A minibinder for a bacterial SDR family oxidoreductase

The starting design is a 66-residue minibinder that lays two of its strands against the target, a bacterial oxidoreductase of the SDR family. Because the structures and outcomes here are all computed rather than measured, every effect on binding is a prediction.

Target sequence: MSDPVVLITGALTGIGRATAFAYARQGANLVVSGRHEGVGGQLAGELADLGAPAEFMRADVRFDADVKDLVGRAVARFGRIDVAFNNAGTEGTPGPVTEVTDEAYQATFDTNVKGTLLCQKHEFRVMREQGGGSIVNVSSTFGLMGYPGATLYVGSKHAVVGITKAAALEGAAHGIRVNAVAPGYTRTAM

Starting binder sequence: RRYRIRMTPNLRLLSAEPHLATFERDPDDPDAGIIEIEDEDGNIDTFVVDGDTPIVYVINTNADDQ

The two are predicted to dock like this:
């Protein structure tokens, strides 16, 4: 049984970075992605020091061509993608709902929603040809509840949960599992 | 369906509903929290959390049939 191939977007900080190390310690082959080549190269070096085959690949998840190239290069390097961890995101600009601008909407939604969707689109295509795979989308407690002054972020993270559920239904017949993790500071009373 | 949940010691299971599992994480622990959910077919999904966030939800779409 070969070691799993794990693709992580938004890998350079936070949960994405922690996920890269967790999988590296389990012997996974890693593709870590983000926008900053220098930081990405350092991360790949740290993972290699743990003995994990690891490669950094630059991508901006807001752009379909970038994500297509990322996924294609990951498959070219390791032959498959077993796990995809979609963590690219931004908190955006907080403020009253009456002050939402087109620019703030685009900045938040292009990364959190479009970026997740584009990653999922290309990962799904690969996994369908493989006959299976696992996708984990990173949401937030604000993907499950509201919070004043964070409407764009709240909306975007709720959309991630919705995208997760829709893709899971589509993937079931192809052995593709799609789930979400939603960390945060407040226990919801759901 | 039945699921087995394993987690690192810096996490505590608060509730496990069919599509939503809730965990408390020690925000002062520098190590990442790792959650593994194994289904009846032996598939394992891994969820990693970091930082100072004390609450984690896992949306498990592969629980109960819809």
């Amino acid at each position: 049984m070969s070691d799993p191939v794990v693709l992580i977007t938004g890998a350079l900080t936070g949960i994405g970075r922690a996920t890269a190390f967790a999988y590296a310690r389990q012997g996974a082959n890693l593709v870590v992605s983000g926008r900053h080549e220098g930081v990405g190269g350092q991360l790949a070096g740290e993972l290699a020091d743990l003995g994990a085959p690891a490669e950094f690949m630059r991508a901006d998840v807001r752009f379909d061509a970038d994500v297509k190239d990322l996924v294609g290069r990951a498959v070219a390097r390791f032959g498959r993608i077993d796990v995809a961890f979609n963590n690219a995101g931004t908190e955006g600009t907080p403020g009253p709902v009456t002050e939402v601008t087109d620019e703030a909407y685009q900045a938040t939604f292009d990364t959190n929603v479009k970026g997740t969707l584009l990653c999922q689109k290309h990962e799904f295509r690969v996994m369908r040809e493989q006959g299976g795979g696992s996708i984990v989308n990173v949401s937030s407690t604000f993907g499950l509840m509201g919070y004043p002054g964070a409407t764009l972020y709240v909306g975007s993270k709720h959309a991630v949960v919705g995208i997760t559920k829709a893709a899971a239904l589509e993937g079931a017949a192809h052995g593709i599992r799609v789930n979400a993790v939603a960390p945060g500071y407040t226990r919801t009373a759901m | 369906r039945r699921y087995r949940i394993r987690m690192t010691p810096n996490l505590r299971l608060l509730s496990a509903e069919p599509h939503l599992a809730t965990f408390e994480r020690d925000p002062d622990d520098p190590d990442a929290g790792i959650i593994e959910i194994e289904d009846e077919d032996g598939n394992i999904d891994t969820f990693v959390v970091d930082g100072d966030t004390p609450i984690v939800y896992v949306i498990n779409t592969n629980a109960d049939d819809q």

The binder's fifth strand runs between a target helix and the target's sheet. Binder residues T46 and V48 face the helix, F47 faces the sheet, and D45 forms a salt bridge with the target's R177. The sixth strand pairs with a target strand, with I55, Y57 and I59 making backbone hydrogen bonds to the target's G184, A182 and A180. Just beyond it, T61 hydrogen-bonds to the target's V178 and N179. Each trial makes one replacement in the working design, the best binder so far.

The first trial is V48Q. Compared with the starting design, this binder shows a large loss of predicted affinity. The valine rests against A18, T19 and A22 on the target helix, a patch of small, mostly nonpolar side chains. With glutamine, no reliable bound arrangement emerges, so there are no new contacts to inspect. A longer, polar side chain is probably a poor match for that patch, and V48 stays.

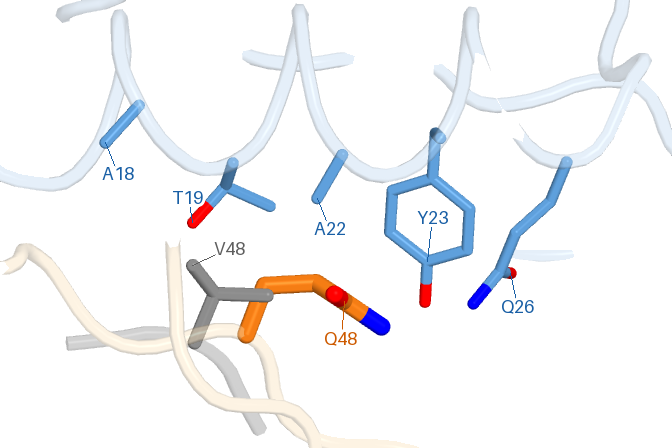
V48Q beside target residues A18, T19, A22, Y23 and Q26, with the old side chain in gray, the new one in orange and the target's residues in blue. Only one of the repeated predictions is pictured each time, with dashes for its possible hydrogen bonds; the text follows the consensus of the predictions, so the two can differ.

Next comes P54F, which probably leaves the binder holding the target far less tightly. The proline, on the sixth strand, lies against the target's Y185. Phenylalanine only grazes the target's T141, A182, P183 and G184, and the binder shifts position. Its I55 loses the backbone bond to G184, its Y57 leaves T141, and its I34 leaves A22. The bulky ring seems hard to accommodate without disturbing the strand pairing, and it is dropped.

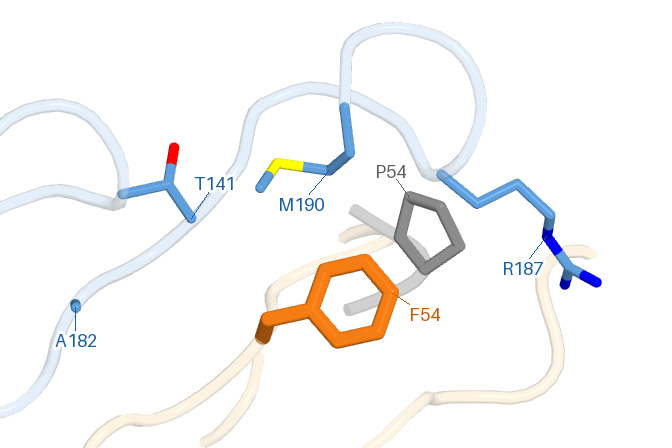
P54F, with the old binder laid onto the new pose, near target residues T141, A182, R187 and M190.

At the same position, the model estimates that P54E boosts binding. Glutamate keeps the contact with the target's Y185, adds one with T186, and forms a backbone hydrogen bond with G184. Proline has no backbone NH to donate, so replacing it plausibly lets the strand pairing extend, provided the new side chain fits. E54 joins the working design.

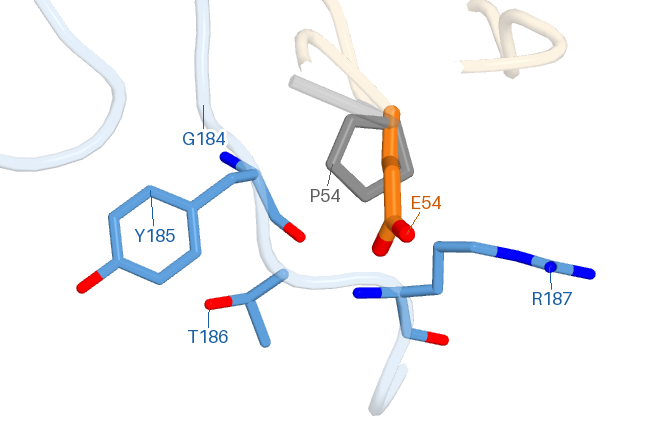
P54E near target residues G184, Y185, T186 and R187.

Y57H, farther along the sixth strand, is predicted to make the binder neither more nor less potent at binding. In the working design, the tyrosine touches the target's T141, L144 and M145 while its backbone bonds to A182. Histidine gives up M145 but retains the rest. A smaller aromatic ring apparently covers enough of this surface, but with nothing gained, Y57 stays.

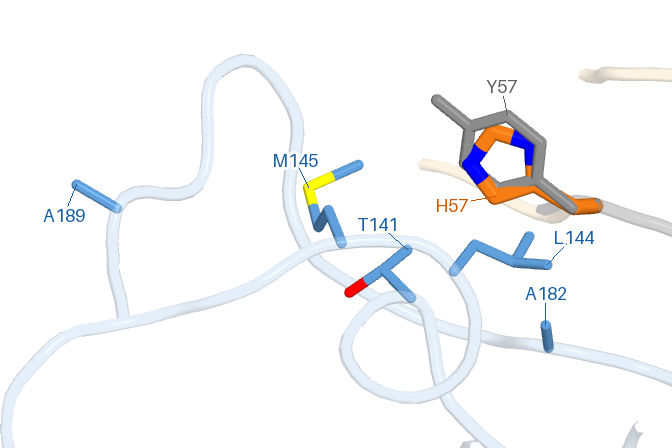
Y57H among target residues T141, L144, M145, A182 and A189.

The binder carrying N60I shows a gain in predicted affinity over the working design. Position 60 lies in the loop just after the sixth strand, and both asparagine and isoleucine merely brush the target's N179, so the contacts do not explain the gain. One possibility is that isoleucine, which branches at its beta carbon and favors an extended backbone, steadies the stretch between I59 and T61. I60 is carried forward alongside E54.

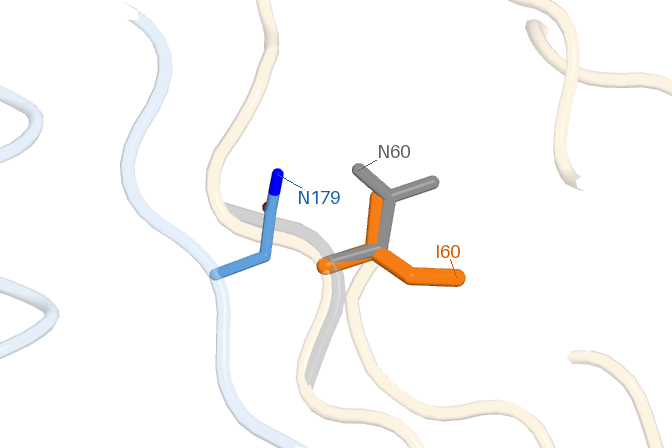
N60I beside target residue N179.

Back on the fifth strand, F47R is expected to leave the binder binding far less tightly. The phenylalanine lies across the target's V136, N179, A180 and V181, a largely hydrophobic face of the sheet. The arginine variant yields no trustworthy placement on the target. Burying a positive charge against that surface is likely costly, and the replacement is discarded.

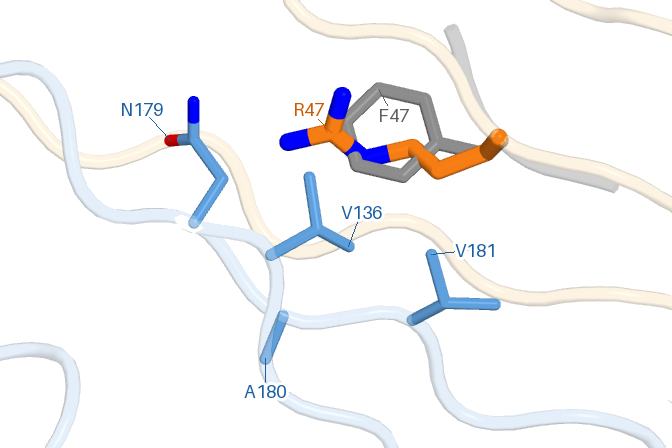
F47R with target residues V136, N179, A180 and V181.

The model estimates that I60V leaves binding about the same. Valine, like isoleucine, makes only glancing contact with the target's N179, and the neighboring binder residue T61 loses its contact with the target's K165. Both side chains are hydrophobic and beta-branched, which fits the idea that this character matters more here than length. The working design keeps I60.

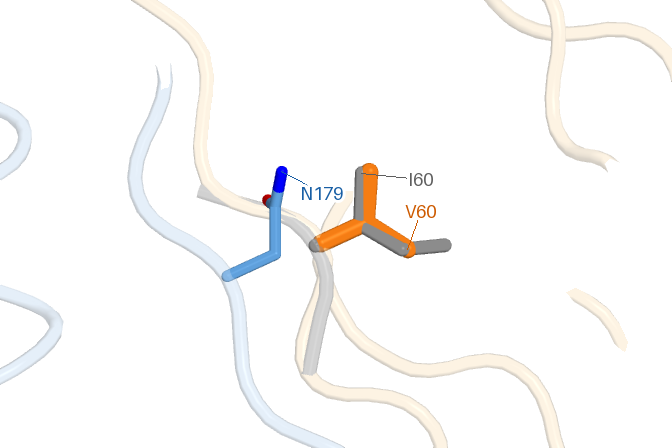
I60V beside target residue N179.

D52N, in the loop between the fifth and sixth strands, has little effect on predicted binding strength. Aspartate and asparagine both rest against the target's Y185, while the binder's nearby D50 loses a contact with the target's A18. The two side chains have nearly the same shape, so the negative charge appears dispensable here. D52 remains.

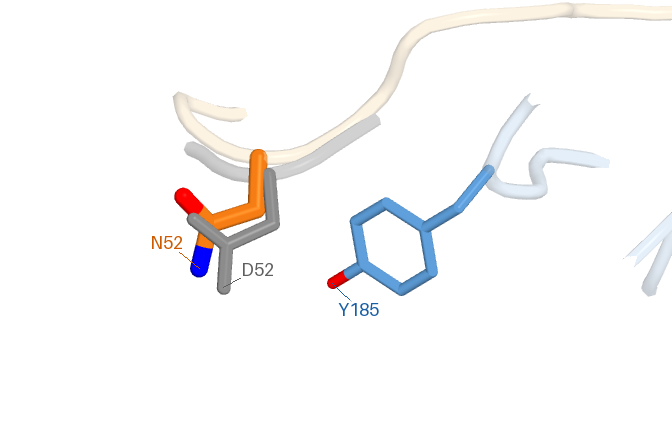
D52N next to target residue Y185.

Relative to the working design, the binder with F47T shows a loss of predicted affinity. Threonine still touches the target's V136 and V181, but it does not reach N179 and A180 as phenylalanine does. The setback is smaller than with arginine, which suggests that a small, uncharged side chain can sit here but leaves much of the surface uncovered. F47 is retained.

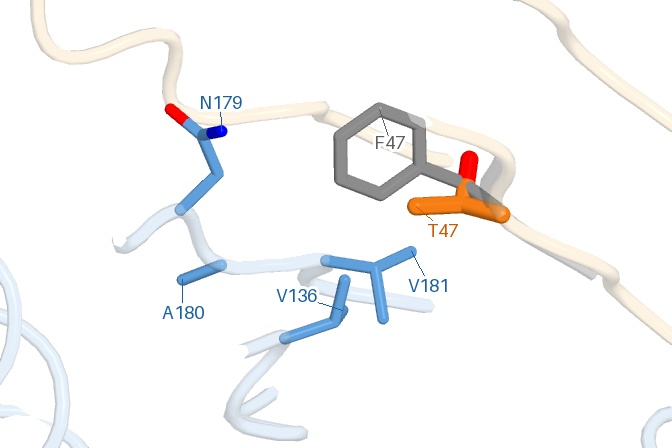
F47T with target residues V136, N179, A180 and V181.

V58I, on the sixth strand, probably leaves the binder binding about as tightly as before. Valine only skims the target's A180 and V181, whereas the longer isoleucine settles against V181. The binder's V56 also gains a contact with the target's P183, but F47 loses A180 and V181, and D50 loses A18. The extra carbon seems to redistribute the packing without improving it, so V58 stays.

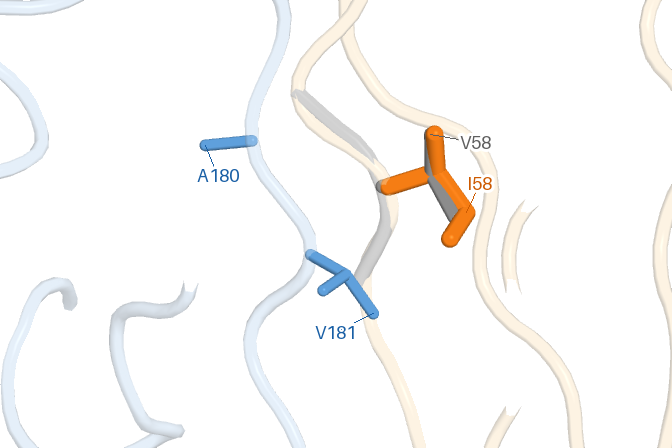
V58I near target residues A180 and V181.

For L20V, on the binder's third strand, the model estimates essentially no change in binding. Leucine sits at the fringe of the interface, lightly touching the target's L144, and the shorter valine has no lasting contact with the target. Meanwhile, the binder's I59 trades the target's L144 for V161. That light touch appears to contribute little, and the replacement is not kept.

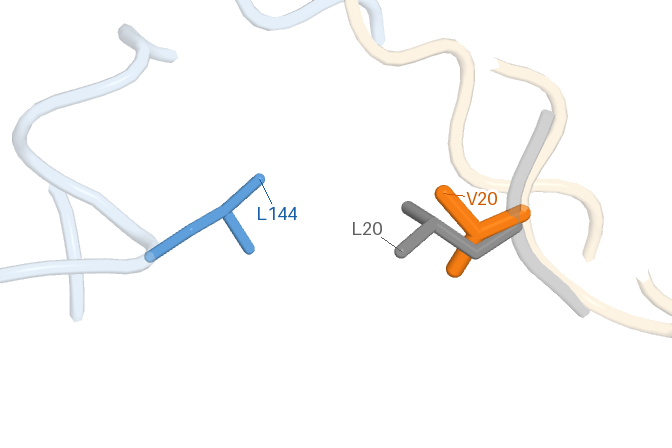
L20V near target residue L144.

T46K, on the fifth strand, leaves predicted binding strength roughly where it was. Threonine lies against Y23 of the target helix. Lysine preserves that contact and adds a hydrogen bond to the target's Q26. Such a bond may be worth little if it must compete with water and tie down a flexible side chain. The working design keeps T46.

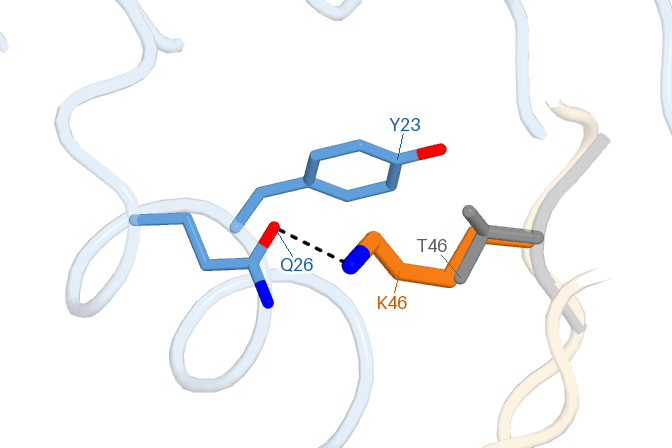
T46K beside target residues Y23 and Q26.

With F47L, the binder shows lower predicted affinity than the working design. Like threonine, leucine contacts the target's V136 and V181 but misses N179 and A180. Elsewhere, the binder's I59 gains the target's V161, while D50 loses A18 and T61 loses K165. Hydrophobicity alone seems insufficient: taken together, the variants at this position suggest that the broad, flat ring of phenylalanine is what suits the sheet. F47 stays.

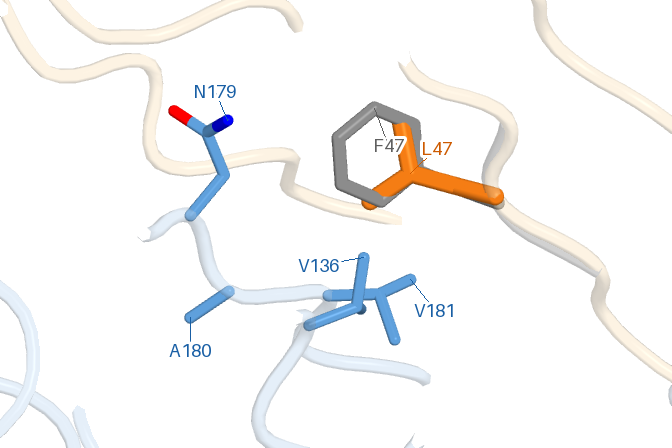
F47L with target residues V136, N179, A180 and V181.

E54D probably leaves the binder holding the target about as tightly. In the working design, glutamate touches the target's Y185 and T186 and hydrogen-bonds to the backbone of T186. The shorter aspartate loses all of this but keeps the backbone bond to G184, and the binder's D50 also loses the target's A18. This points to the G184 bond, perhaps helped by the shared negative charge, as the advantage over proline. Phenylalanine shows that a free backbone NH is not enough by itself. E54 is kept.

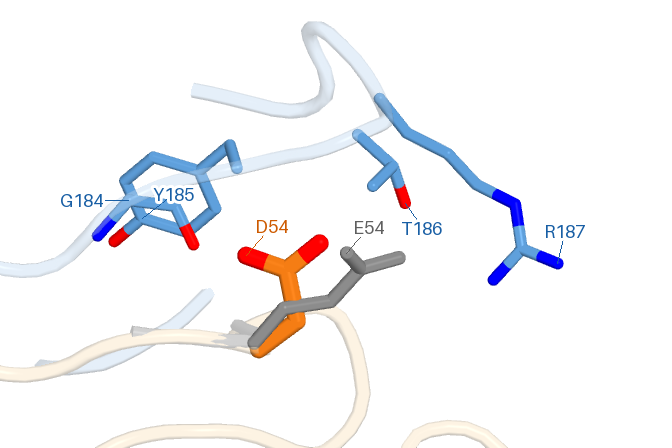
E54D near target residues G184, Y185, T186 and R187.

The model estimates that V56W greatly diminishes binding. The valine, on the sixth strand, is only in light contact with the target's V181, A182 and P183. Tryptophan presses against the target's I15, V181 and P183, and the binder's T53 gains a contact with G184. However, F47 loses the target's A180 and V181, and D50 loses G14. V58I costs F47 the same contacts without a predicted penalty, so those losses alone do not explain the result. The large ring may crowd the space between the target's helix and sheet, and it is not adopted.

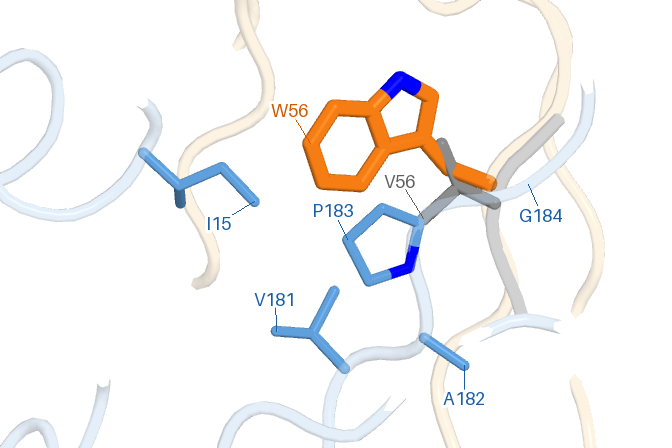
V56W among target residues I15, V181, A182, P183 and G184.

The best design overall carries P54E and N60I. It is predicted to bind far better than the starting design, and its interface is modeled with confidence.

Final binder sequence: RRYRIRMTPNLRLLSAEPHLATFERDPDDPDAGIIEIEDEDGNIDTFVVDGDTEIVYVIITNADDQ

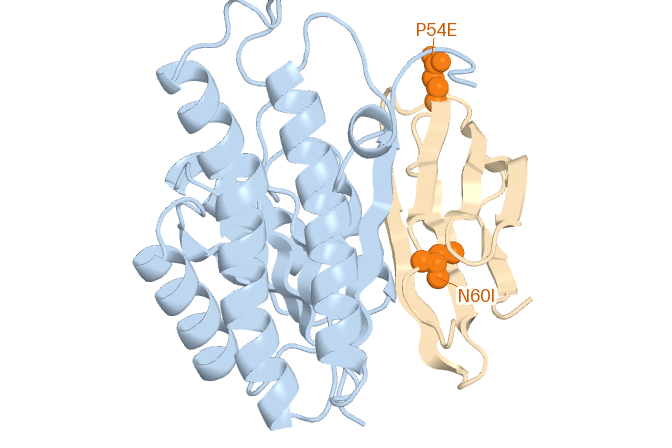
The whole final complex, with the target in pale blue, the binder in pale orange and the side chains that differ from the start as orange spheres.

For this target, the predictions favor a binder that pairs a strand with the target's A180 to G184 through the backbones of binder positions 54, 55, 57 and 59. Glutamate or aspartate suits position 54, where proline does less well and phenylalanine far worse. Tyrosine or histidine serves at 57, and a beta-branched hydrophobic residue is preferred to asparagine at 60. On the neighboring strand, the predictions favor phenylalanine at 47 to cover the target's sheet and a compact nonpolar residue, valine, at 48 against its helix. The binder's D45 and T61 supply polar contacts in both the starting and final designs, though neither is tested by replacement.

The changes to avoid, by these predictions, are a positive charge or a smaller side chain at 47, a longer polar side chain at 48, and bulky rings at 54 or 56. Positions 20, 46, 52 and 58 tolerate the replacements tried, but an extra contact at 46 or 58 brings no predicted gain.